# Designing a Nanobody Against Peptidase E

Target, Peptidase E from Psychroflexus: MNINLAFILSFLMSFSASKHEYYLSVTDVDYIEDQNSIQIISRVFVDDFENVLKKRYQKPFVLIEGNEIEETETYIERYINQKFSVEVDGKSTKLNYLGFKYKDDMVFLFIEINDIKPFSKITIKDEILIDLFKTQKNLIHFTAQNFRQSFILEKDLETKTLHLN

Starting nanobody (numbered sequentially, not by an antibody scheme): QVQLQESGGGLVQAGGSLRLSCAASRSIDDRFLLNWYRQPPGMQRELVATIAYLDITRYADSVKGRFTISRDRARNTVYLQMNSLKPEDTGVYYCNALRLQPGTFGIGDYWGQGTQVTVSS

Here is the predicted structure of the unmutated complex.
Amino acid sequence: MNINLAFILSFLMSFSASKHEYYLSVTDVDYIEDQNSIQIISRVFVDDFENVLKKRYQKPFVLIEGNEIEETETYIERYINQKFSVEVDGKSTKLNYLGFKYKDDMVFLFIEINDIKPFSKITIKDEILIDLFKTQKNLIHFTAQNFRQSFILEKDLETKTLHLN
Amino acid sequence: QVQLQESGGGLVQAGGSLRLSCAASRSIDDRFLLNWYRQPPGMQRELVATIAYLDITRYADSVKGRFTISRDRARNTVYLQMNSLKPEDTGVYYCNALRLQPGTFGIGDYWGQGTQVTVSS
């Protein structure tokens, strides 16, 4: 009796595991000490990003070069400010959204944080696309001088603090 | 700066298998995003599969469950294992590597020359 139930559960778990899809973003966060800046480039897939903007803001976003609605830059900046943040030595920072670019099947988001002196602690929060996909993986590559670390931010683990010393 | 060379294409019957290889001219670090694209006859190039840090993968819906992207760090090589091939999988398959350059907002976007895959019915 219990063997048949265990077999059914094992089959369902195996089938469910084969259906699990990861959604991906990749974000480079680099401290450029001689410029006193943190430079951030985030890469998201065009179709995923278009879908989240449509769903979140209820507007007919089209992420095809030359066909964007007029408000596109404003809502991308708003989305970034709502879903991404950086604290340096426990203090919030201002994200300066510089724009976006299409390359292949991706949207590149360019962000800069100015007036950053050397620091010992950084906290990164990345919730981009987690509001659309439960299995979103936000891969972060961080570099500051000789320190480098890569990690994944995801649902229920959207924030990471790094200690440089 | 990175040169990519695909191999392993050819003619195969429907239901068959092929493994594509993409050799990189130098070490491919963890910051590279590695892709396979294909261009079917008379159509636009389309993304097939992606592999990133910690072997996180993403597939086009049309190839899920049939194709597997993987990498060999020691050989600086990316693979595409293609099983249960269909005539609609016919096309030129391209390897692509994408990496950002710190300090300049630069984008390194590297493409191979392509390898032909033909699936006969």
């Amino acid at each position: 009796m219990n063997i048949n139930l265990a077999f059914i559960l094992s089959f369902l778990m195996s089938f469910s595991a084969s259906k699990h899809e990861y959604y991906l973003s990749v974000t480079d966060v680099d401290y450029i000490e001689d410029q006193n800046s943190i430079q951030i480039i985030s890469r998201v897939f065009v179709d995923d990003f278009e879908n989240v903007l449509k769903k979140r803001y209820q507007k007919p976003f089209v992420l095809i070069e030359g066909n964007e609605i007029e408000e596109t830059e404003t809502y991308i900046e708003r989305y970034i400010n709502q879903k991404f943040s950086v604290e340096v030595d426990g203090k919030s920072t201002k994200l300066n959204y510089l724009g976006f670019k299409y390359k292949d099947d991706m949207v590149f988001l360019f962000i800069e944080i100015n007036d950053i002196k050397p620091f010992s602690k950084i906290t990164i929060k990345d919730e981009i696309l987690i509001d659309l996909f439960k299995t979103q993986k936000n891969l972060i590559h961080f570099t500051a001088q000789n320190f480098r670390q890569s990690f994944i931010l995801e649902k229920d683990l959207e924030t990471k603090t790094l200690h440089l010393n | 700066q990175v040169q990519l060379q695909e191999s392993g294409g050819g003619l195969v019957q429907a239901g068959g298998s092929l493994r594509l290889s993409c050799a990189a001219s130098r070490s491919i670090d963890d910051r590279f995003l590695l892709n396979w694209y294909r261009q079917p006859p008379g159509m636009q190039r389309e993304l097939v599969a992606t592999i990133a840090y910690l072997d996180i993968t993403r597939y086009a819906d049309s190839v899920k469950g049939r194709f597997t992207i993987s990498r060999d760090r020691a050989r600086n090589t990316v693979y595409l294992q293609m099983n249960s091939l269909k005539p609609e999988d016919t096309g030129v398959y391209y390897c692509n590597a994408l990496r950002l350059q710190p300090g300049t907002f630069g984008i390194g976007d590297y493409w191979g020359q392509g390898t032909q895959v033909t699936v006969s019915s």

All structures and binding effects here are model predictions, and experiments might show something different.

## Round 1

Lysine in place of the nanobody's Arg31 (CDR1), serine in place of Thr57 (CDR2), methionine in place of Pro102 and leucine in place of Gly103 (both CDR3) are together predicted to be strongly deleterious. The variant has no reliable binding position. In the parent sequence, Arg31 forms salt bridges with target Asp28 and Asp30, Thr57 grazes target Tyr22, Pro102 rests on target Asp30, and the Gly103 backbone hydrogen-bonds to target Gln39. No single replacement can be blamed.

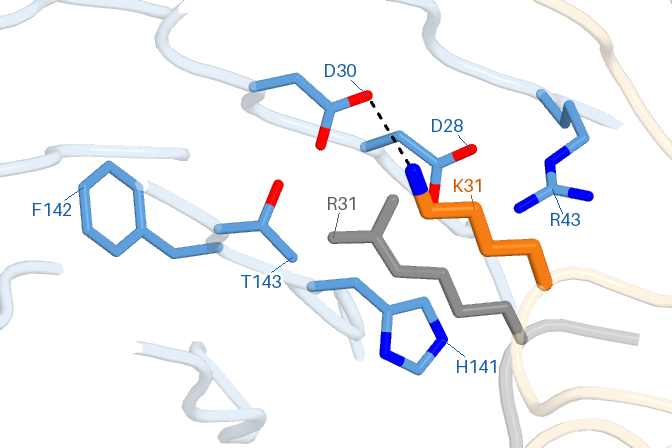
Lysine in place of Arg31 near target Asp28, Asp30 and His141, with the old side chain gray, the new one orange and target residues blue. Each close-up shows one of several predicted models, with close polar atoms joined by dashes; a bond that most other predictions lack is treated as absent in the text.

## Round 2

Lysine in place of Arg31, with isoleucine in place of Leu98 and Leu100 and leucine in place of Ile107 in CDR3, is predicted to be deleterious. Lysine keeps the salt bridges but loses arginine's hydrogen bond to the backbone of target His141. Ile98 loses target Phe108, while positions 100 and 107 keep their partners. Even conservative replacements can shed contacts, and either loss may contribute.

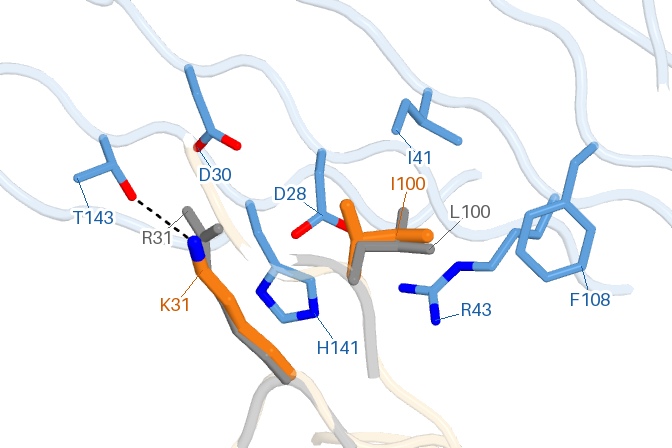
Lysine in place of Arg31 and isoleucine in place of Leu100, with target Asp28, Asp30, Ile41 and Phe108.

## Round 3

Proline in place of Leu33 (CDR1) and aspartate in place of Thr104 (CDR3) are predicted to be highly deleterious. The model cannot place this variant with confidence. Leu33 lies against target Met106, whereas Thr104 only brushes target Gln39. Proline may remove hydrophobic packing and strain the backbone, though the added charge could also matter.

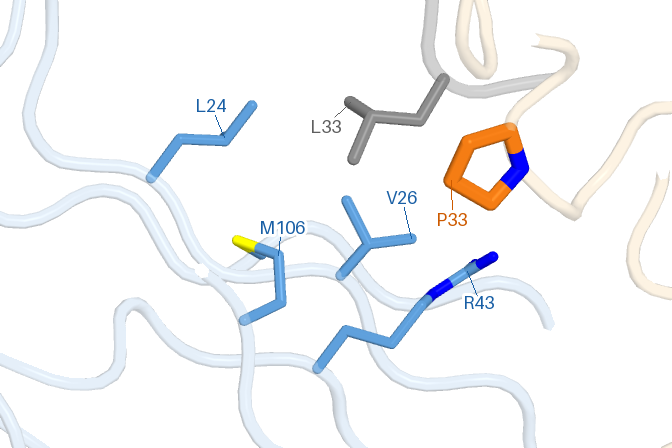
Proline in place of Leu33, with target Leu24, Val26 and Met106.

## Round 4

Asparagine in place of Arg31 is predicted to be strongly deleterious on its own. No dependable complex emerges. Asparagine can form hydrogen bonds, but it is short and uncharged, which suggests that target Asp28 and Asp30 need a long, positive partner.

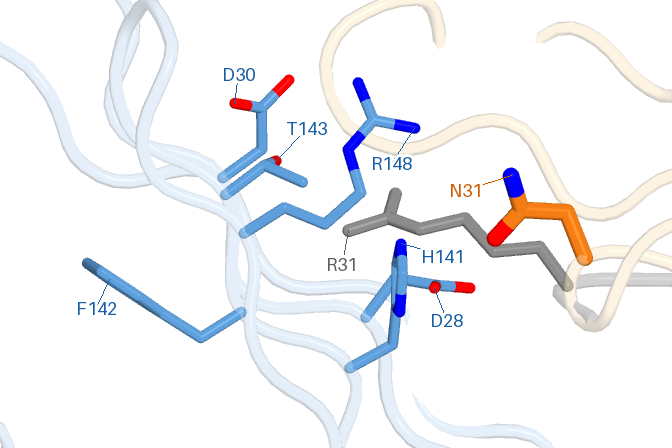
Asparagine in place of Arg31, with target Asp28, Asp30 and His141.

## Round 5

With serine in place of Arg31 and tryptophan in place of Arg58 (CDR2), the predicted effect is severely deleterious. The binding position becomes uncertain. Arg58 leans on target Phe45 and pairs with target Asp47 and Asp48, so both replacements remove a positive charge from an acidic patch. The loss of Arg31 could suffice, leaving tryptophan's effect unknown.

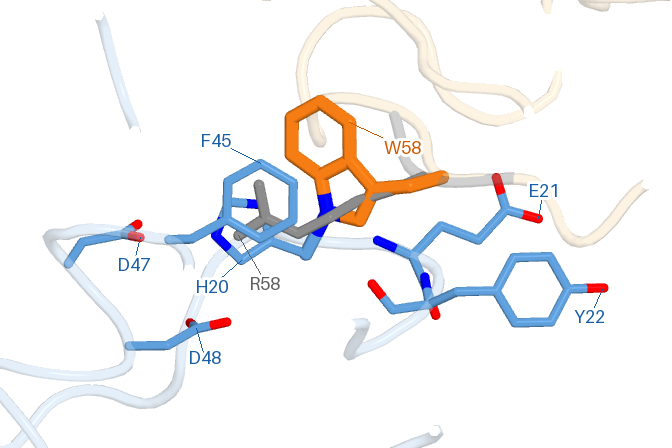
Tryptophan in place of Arg58, with target Phe45, Asp47 and Asp48.

## Round 6

Valine in place of Leu54 (CDR2) and glycine in place of Arg99 (CDR3) are predicted to be strongly beneficial. Valine has less contact with target Ile152 than leucine does, and position 99 only skims target Arg43 before and after, so local packing does not explain the gain.

Elsewhere, the backbones of nanobody Arg31 and Leu98 gain hydrogen bonds to target Arg43, and Leu33 reaches target Val26, although CDR3 gives up some other contacts. Removing a positive charge near target Arg43, or adding flexibility, may let the loops settle, but neither replacement is tested alone. This variant becomes the parent sequence.

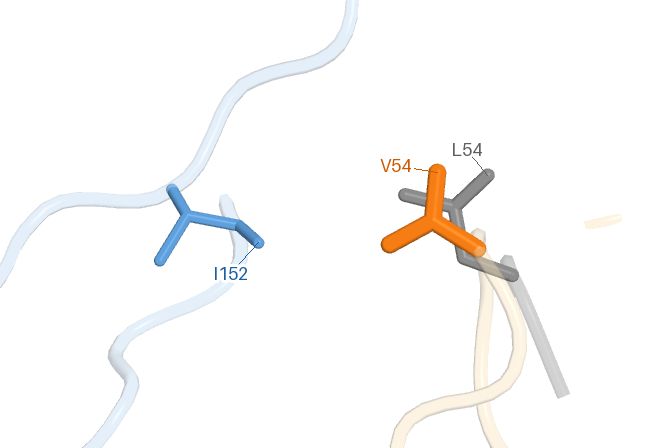
Valine in place of Leu54, beside target Ile152.

## Round 7

Tyrosine in place of Thr57 and histidine in place of Asp109 (CDR3) are predicted to be markedly deleterious. Position 57 loses its hydrogen bonds to the backbone of target His20 and Tyr22. His109 hydrogen-bonds to target Asp104, removing a like-charge encounter, but gives up the salt bridge to target Lys103. Either loss could outweigh that relief.

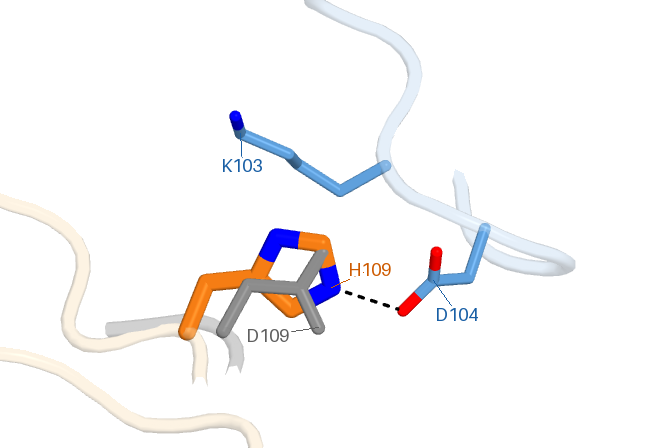
Histidine in place of Asp109, with target Lys103 and Asp104.

## Round 8

Methionine in place of Arg31 is predicted to be highly deleterious. The model finds no convincing arrangement. Methionine is long and flexible but cannot form salt bridges with target Asp28 and Asp30, so reach without charge appears insufficient.

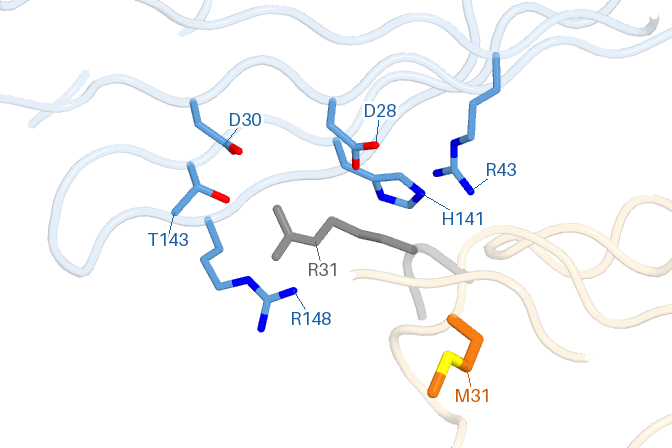
Methionine in place of Arg31, overlaid on the earlier design's pose, with target Asp28, Asp30 and His141.

## Round 9

For arginine in place of Tyr53 (CDR2), the prediction is strongly deleterious. This variant also lacks a trustworthy position. The tyrosine ring covers target Leu139, His141 and Ser150, a strand surface that probably suits a flat aromatic group better than a flexible, charged one.

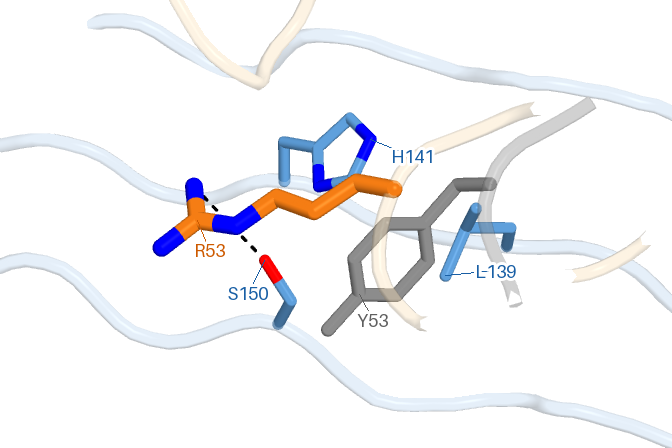
Arginine in place of Tyr53, with target Leu139, His141 and Ser150.

## Round 10

Threonine in place of Leu100 is predicted to be strongly beneficial. Leucine merely presses against target Asp28, whereas threonine hydrogen-bonds to it, keeps target Ile41 and Phe108, and adds target Arg43. A hydroxyl beside a methyl group seems well matched to this partly charged, partly hydrophobic site. Nearby, nanobody Pro102 regains target Asp30, and the Gly103 backbone bonds to target Gln35. Thr100 joins the parent sequence.

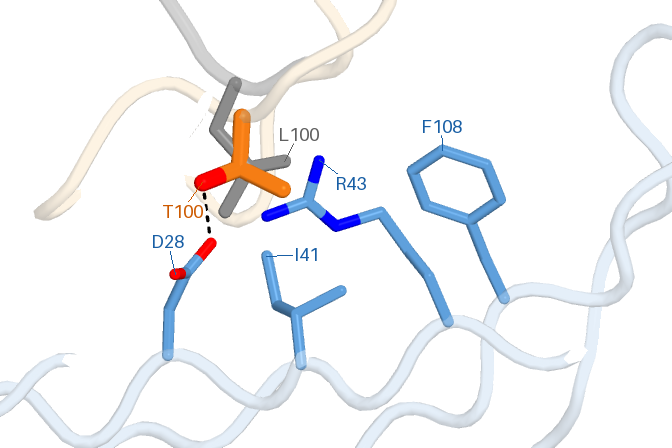
Threonine in place of Leu100, with target Asp28, Ile41, Arg43 and Phe108.

## Round 11

Serine in place of Arg58 and leucine in place of Ile107 are predicted to be deleterious. Serine bonds to the backbone of target Tyr22 but abandons target Phe45, Asp47 and Asp48. Leu107 trades target Lys103 for Phe110. The missing salt bridges are a plausible cause, though the replacements are not separated.

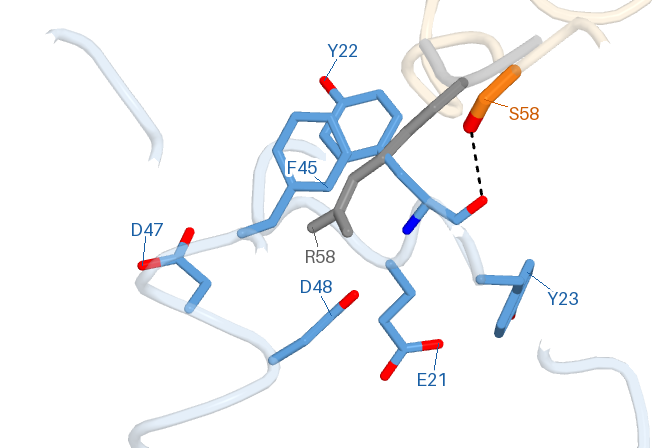
Serine in place of Arg58, with target Tyr22, Phe45, Asp47 and Asp48.

## Round 12

Isoleucine in place of Phe32 (CDR1) and threonine in place of Pro102 are predicted to be neutral. Position 32 remains at the fringe of target Arg43, and threonine rests on target Asp30 as proline does. Neither ring seems essential, and the parent sequence stays.

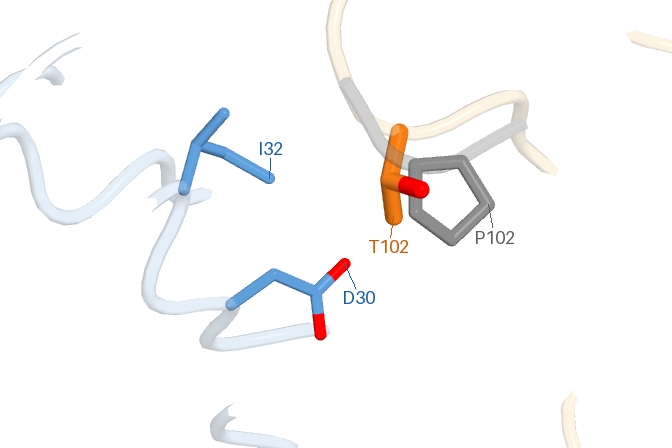
Threonine in place of Pro102, with target Asp30 and Ile32.

## Round 13

Valine in place of Arg31, Thr57 and Phe105 (CDR3), together with arginine in place of Gly103, is predicted to be severely deleterious. No credible binding mode remains. The variant sacrifices both the charge at 31 and the Phe105 ring, which lies on target Ile41, Leu98 and Phe110. Since losing Arg31 alone is so damaging, little can be inferred about the rest.

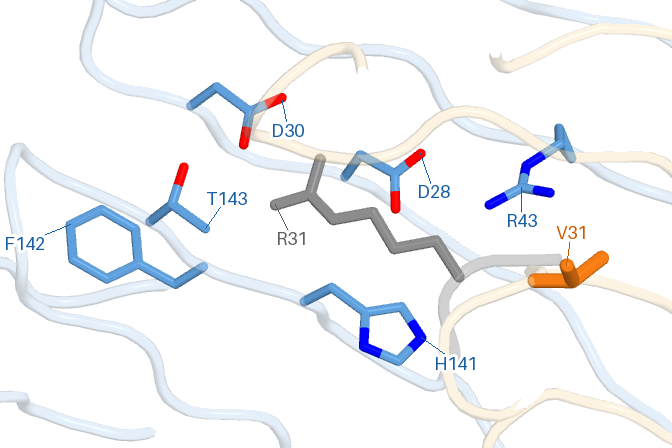
Valine in place of Arg31, overlaid on the earlier design's pose, with target Asp28, Asp30 and His141.

## Round 14

Tyrosine in place of Ile56 (CDR2) and Arg58, glutamate in place of Leu98 and lysine in place of Phe105 are predicted to be strongly deleterious. The model cannot settle on a complex. Nanobody Leu98 covers target Met106 and Phe108, and Phe105 occupies another hydrophobic patch, so charges there are probably costly. The tyrosines also remove Arg58's salt bridges and add bulk where Ile56 meets target Tyr22 and Leu24.

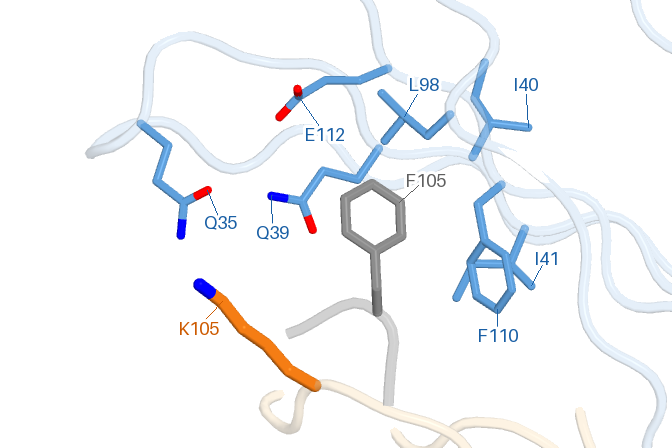
Lysine in place of Phe105, overlaid on the earlier design's pose, with target Ile41, Leu98 and Phe110.

## Round 15

With serine in place of Thr100 and glutamate in place of Pro102, the predicted effect is neutral. Serine keeps the hydrogen bond to target Asp28, consistent with the hydroxyl's importance, but loses target Arg43 and Phe108. Glu102 forms a salt bridge with target Arg148 while nanobody Asp29 loses its own, apparently an exchange rather than a gain. The parent sequence is retained.

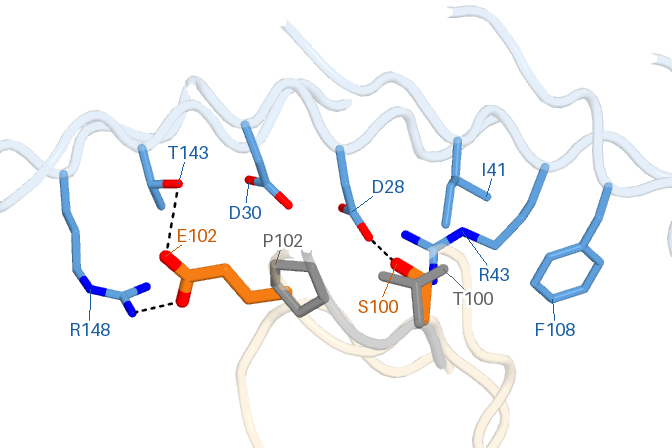
Serine in place of Thr100 and glutamate in place of Pro102, with target Asp28, Asp30 and Arg148.

## Round 16

Tyrosine in place of Phe32, glutamate in place of Val54, leucine in place of Ile56 and leucine in place of Gly108 (CDR3) are predicted to be beneficial. Glu54 makes fuller contact with target Ile152, and Leu56 shifts from target Leu24 and Ile152 toward Leu139. Nanobody Tyr53 extends over target Phe151 and Ile152 and bonds to the backbone of target Ser150. Positions 32 and 108 make little or no contact, so CDR2 repacking is the likelier explanation. All four replacements enter the parent sequence.

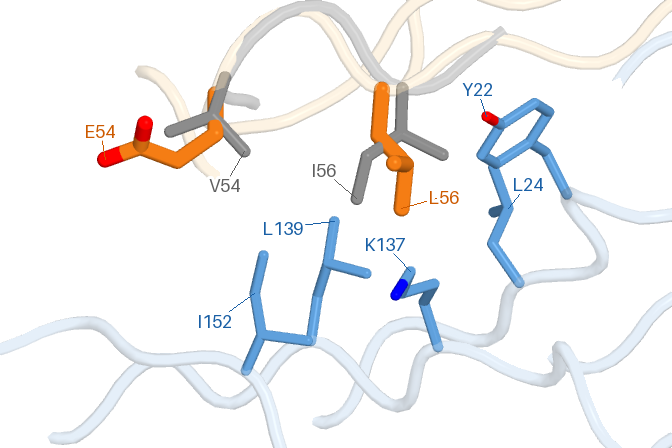
Leucine in place of Ile56 and glutamate in place of Val54, with target Tyr22, Leu139 and Ile152.

## Round 17

Phenylalanine in place of Glu54 and tyrosine in place of Thr57 are predicted to be neutral. Phe54 spreads across target Leu139, Ser150 and Phe151, but nanobody Tyr53 loses its recently gained contacts, as though the rings compete. Tyr57 packs and hydrogen-bonds along target His20 to Tyr22. Its acceptance here points toward His109 as the liability in round 7, although the backgrounds differ. Neither replacement is kept.

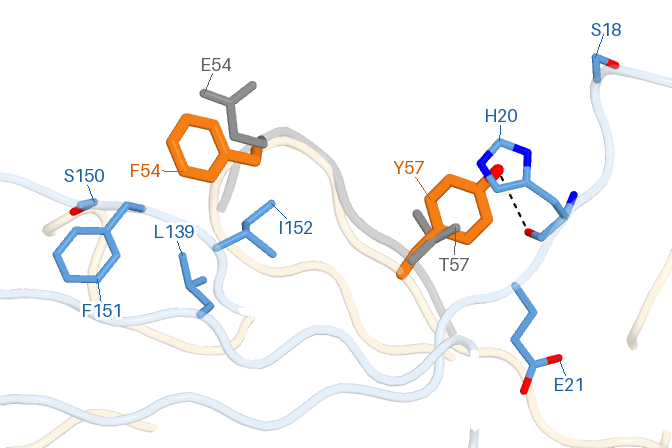
Tyrosine in place of Thr57 and phenylalanine in place of Glu54, with target His20, Glu21, Phe151 and Ile152.

## Round 18

Phenylalanine in place of Tyr53 and alanine in place of Gly103 are predicted to be neutral. Phenylalanine preserves the ring's packing but loses the bond to target Ser150, suggesting that the ring matters more than the hydroxyl. Alanine keeps the backbone bonds to target Gln35 and Gln39 and touches target Ile32. The parent sequence is unchanged.

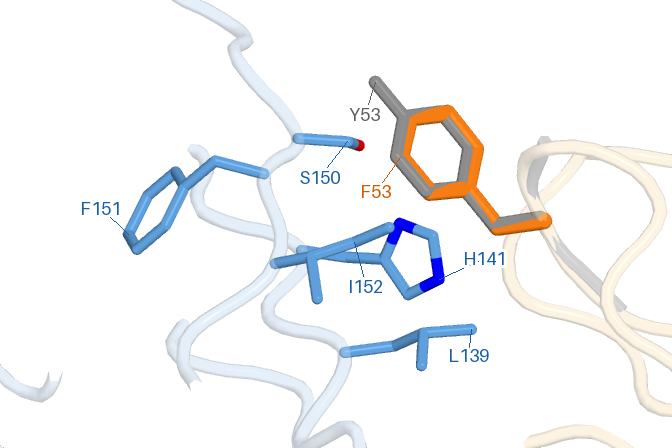
Phenylalanine in place of Tyr53, with target Leu139, His141, Ser150 and Phe151.

## The final design

The best design comes from round 16. It carries Tyr32, Glu54, Leu56, Gly99, Thr100 and Leu108, has a confidently modelled interface, and is predicted to be a large improvement on the start.

Final nanobody: QVQLQESGGGLVQAGGSLRLSCAASRSIDDRYLLNWYRQPPGMQRELVATIAYEDLTRYADSVKGRFTISRDRARNTVYLQMNSLKPEDTGVYYCNALGTQPGTFGILDYWGQGTQVTVSS

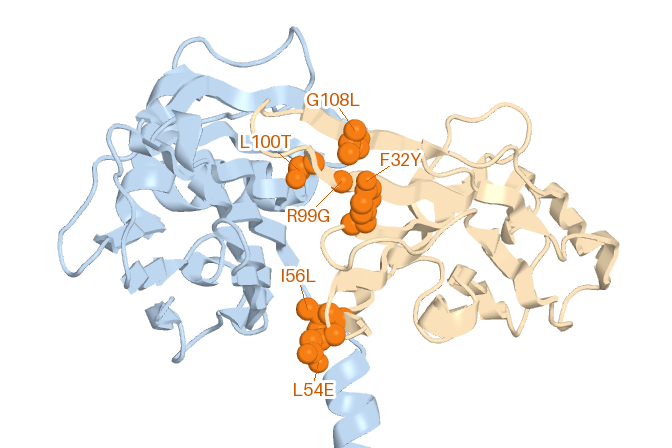
The final complex, with the target pale blue, the nanobody pale orange and side chains that differ from the start as orange spheres.

## What the target wants

The predictions favor arginine at nanobody position 31, facing target Asp28 and Asp30, and a small hydroxyl-bearing side chain at 100 to bond with target Asp28. They also favor an aromatic ring at 53 over target Leu139 and His141.

Combined replacements give less certain support for hydrophobic side chains at nanobody positions 33, 98 and 105, arginine at 58 beside target Asp48, and aspartate at 109 beside target Lys103. Glycine at 99 and leucine at 56 belong to beneficial combinations, while positions 32, 54 and 102 appear tolerant.

The predictions argue against an uncharged residue at 31, arginine at 53 and, more tentatively, proline at 33 or charges at 98 and 105. They show no advantage in new contacts that merely displace a neighbor's.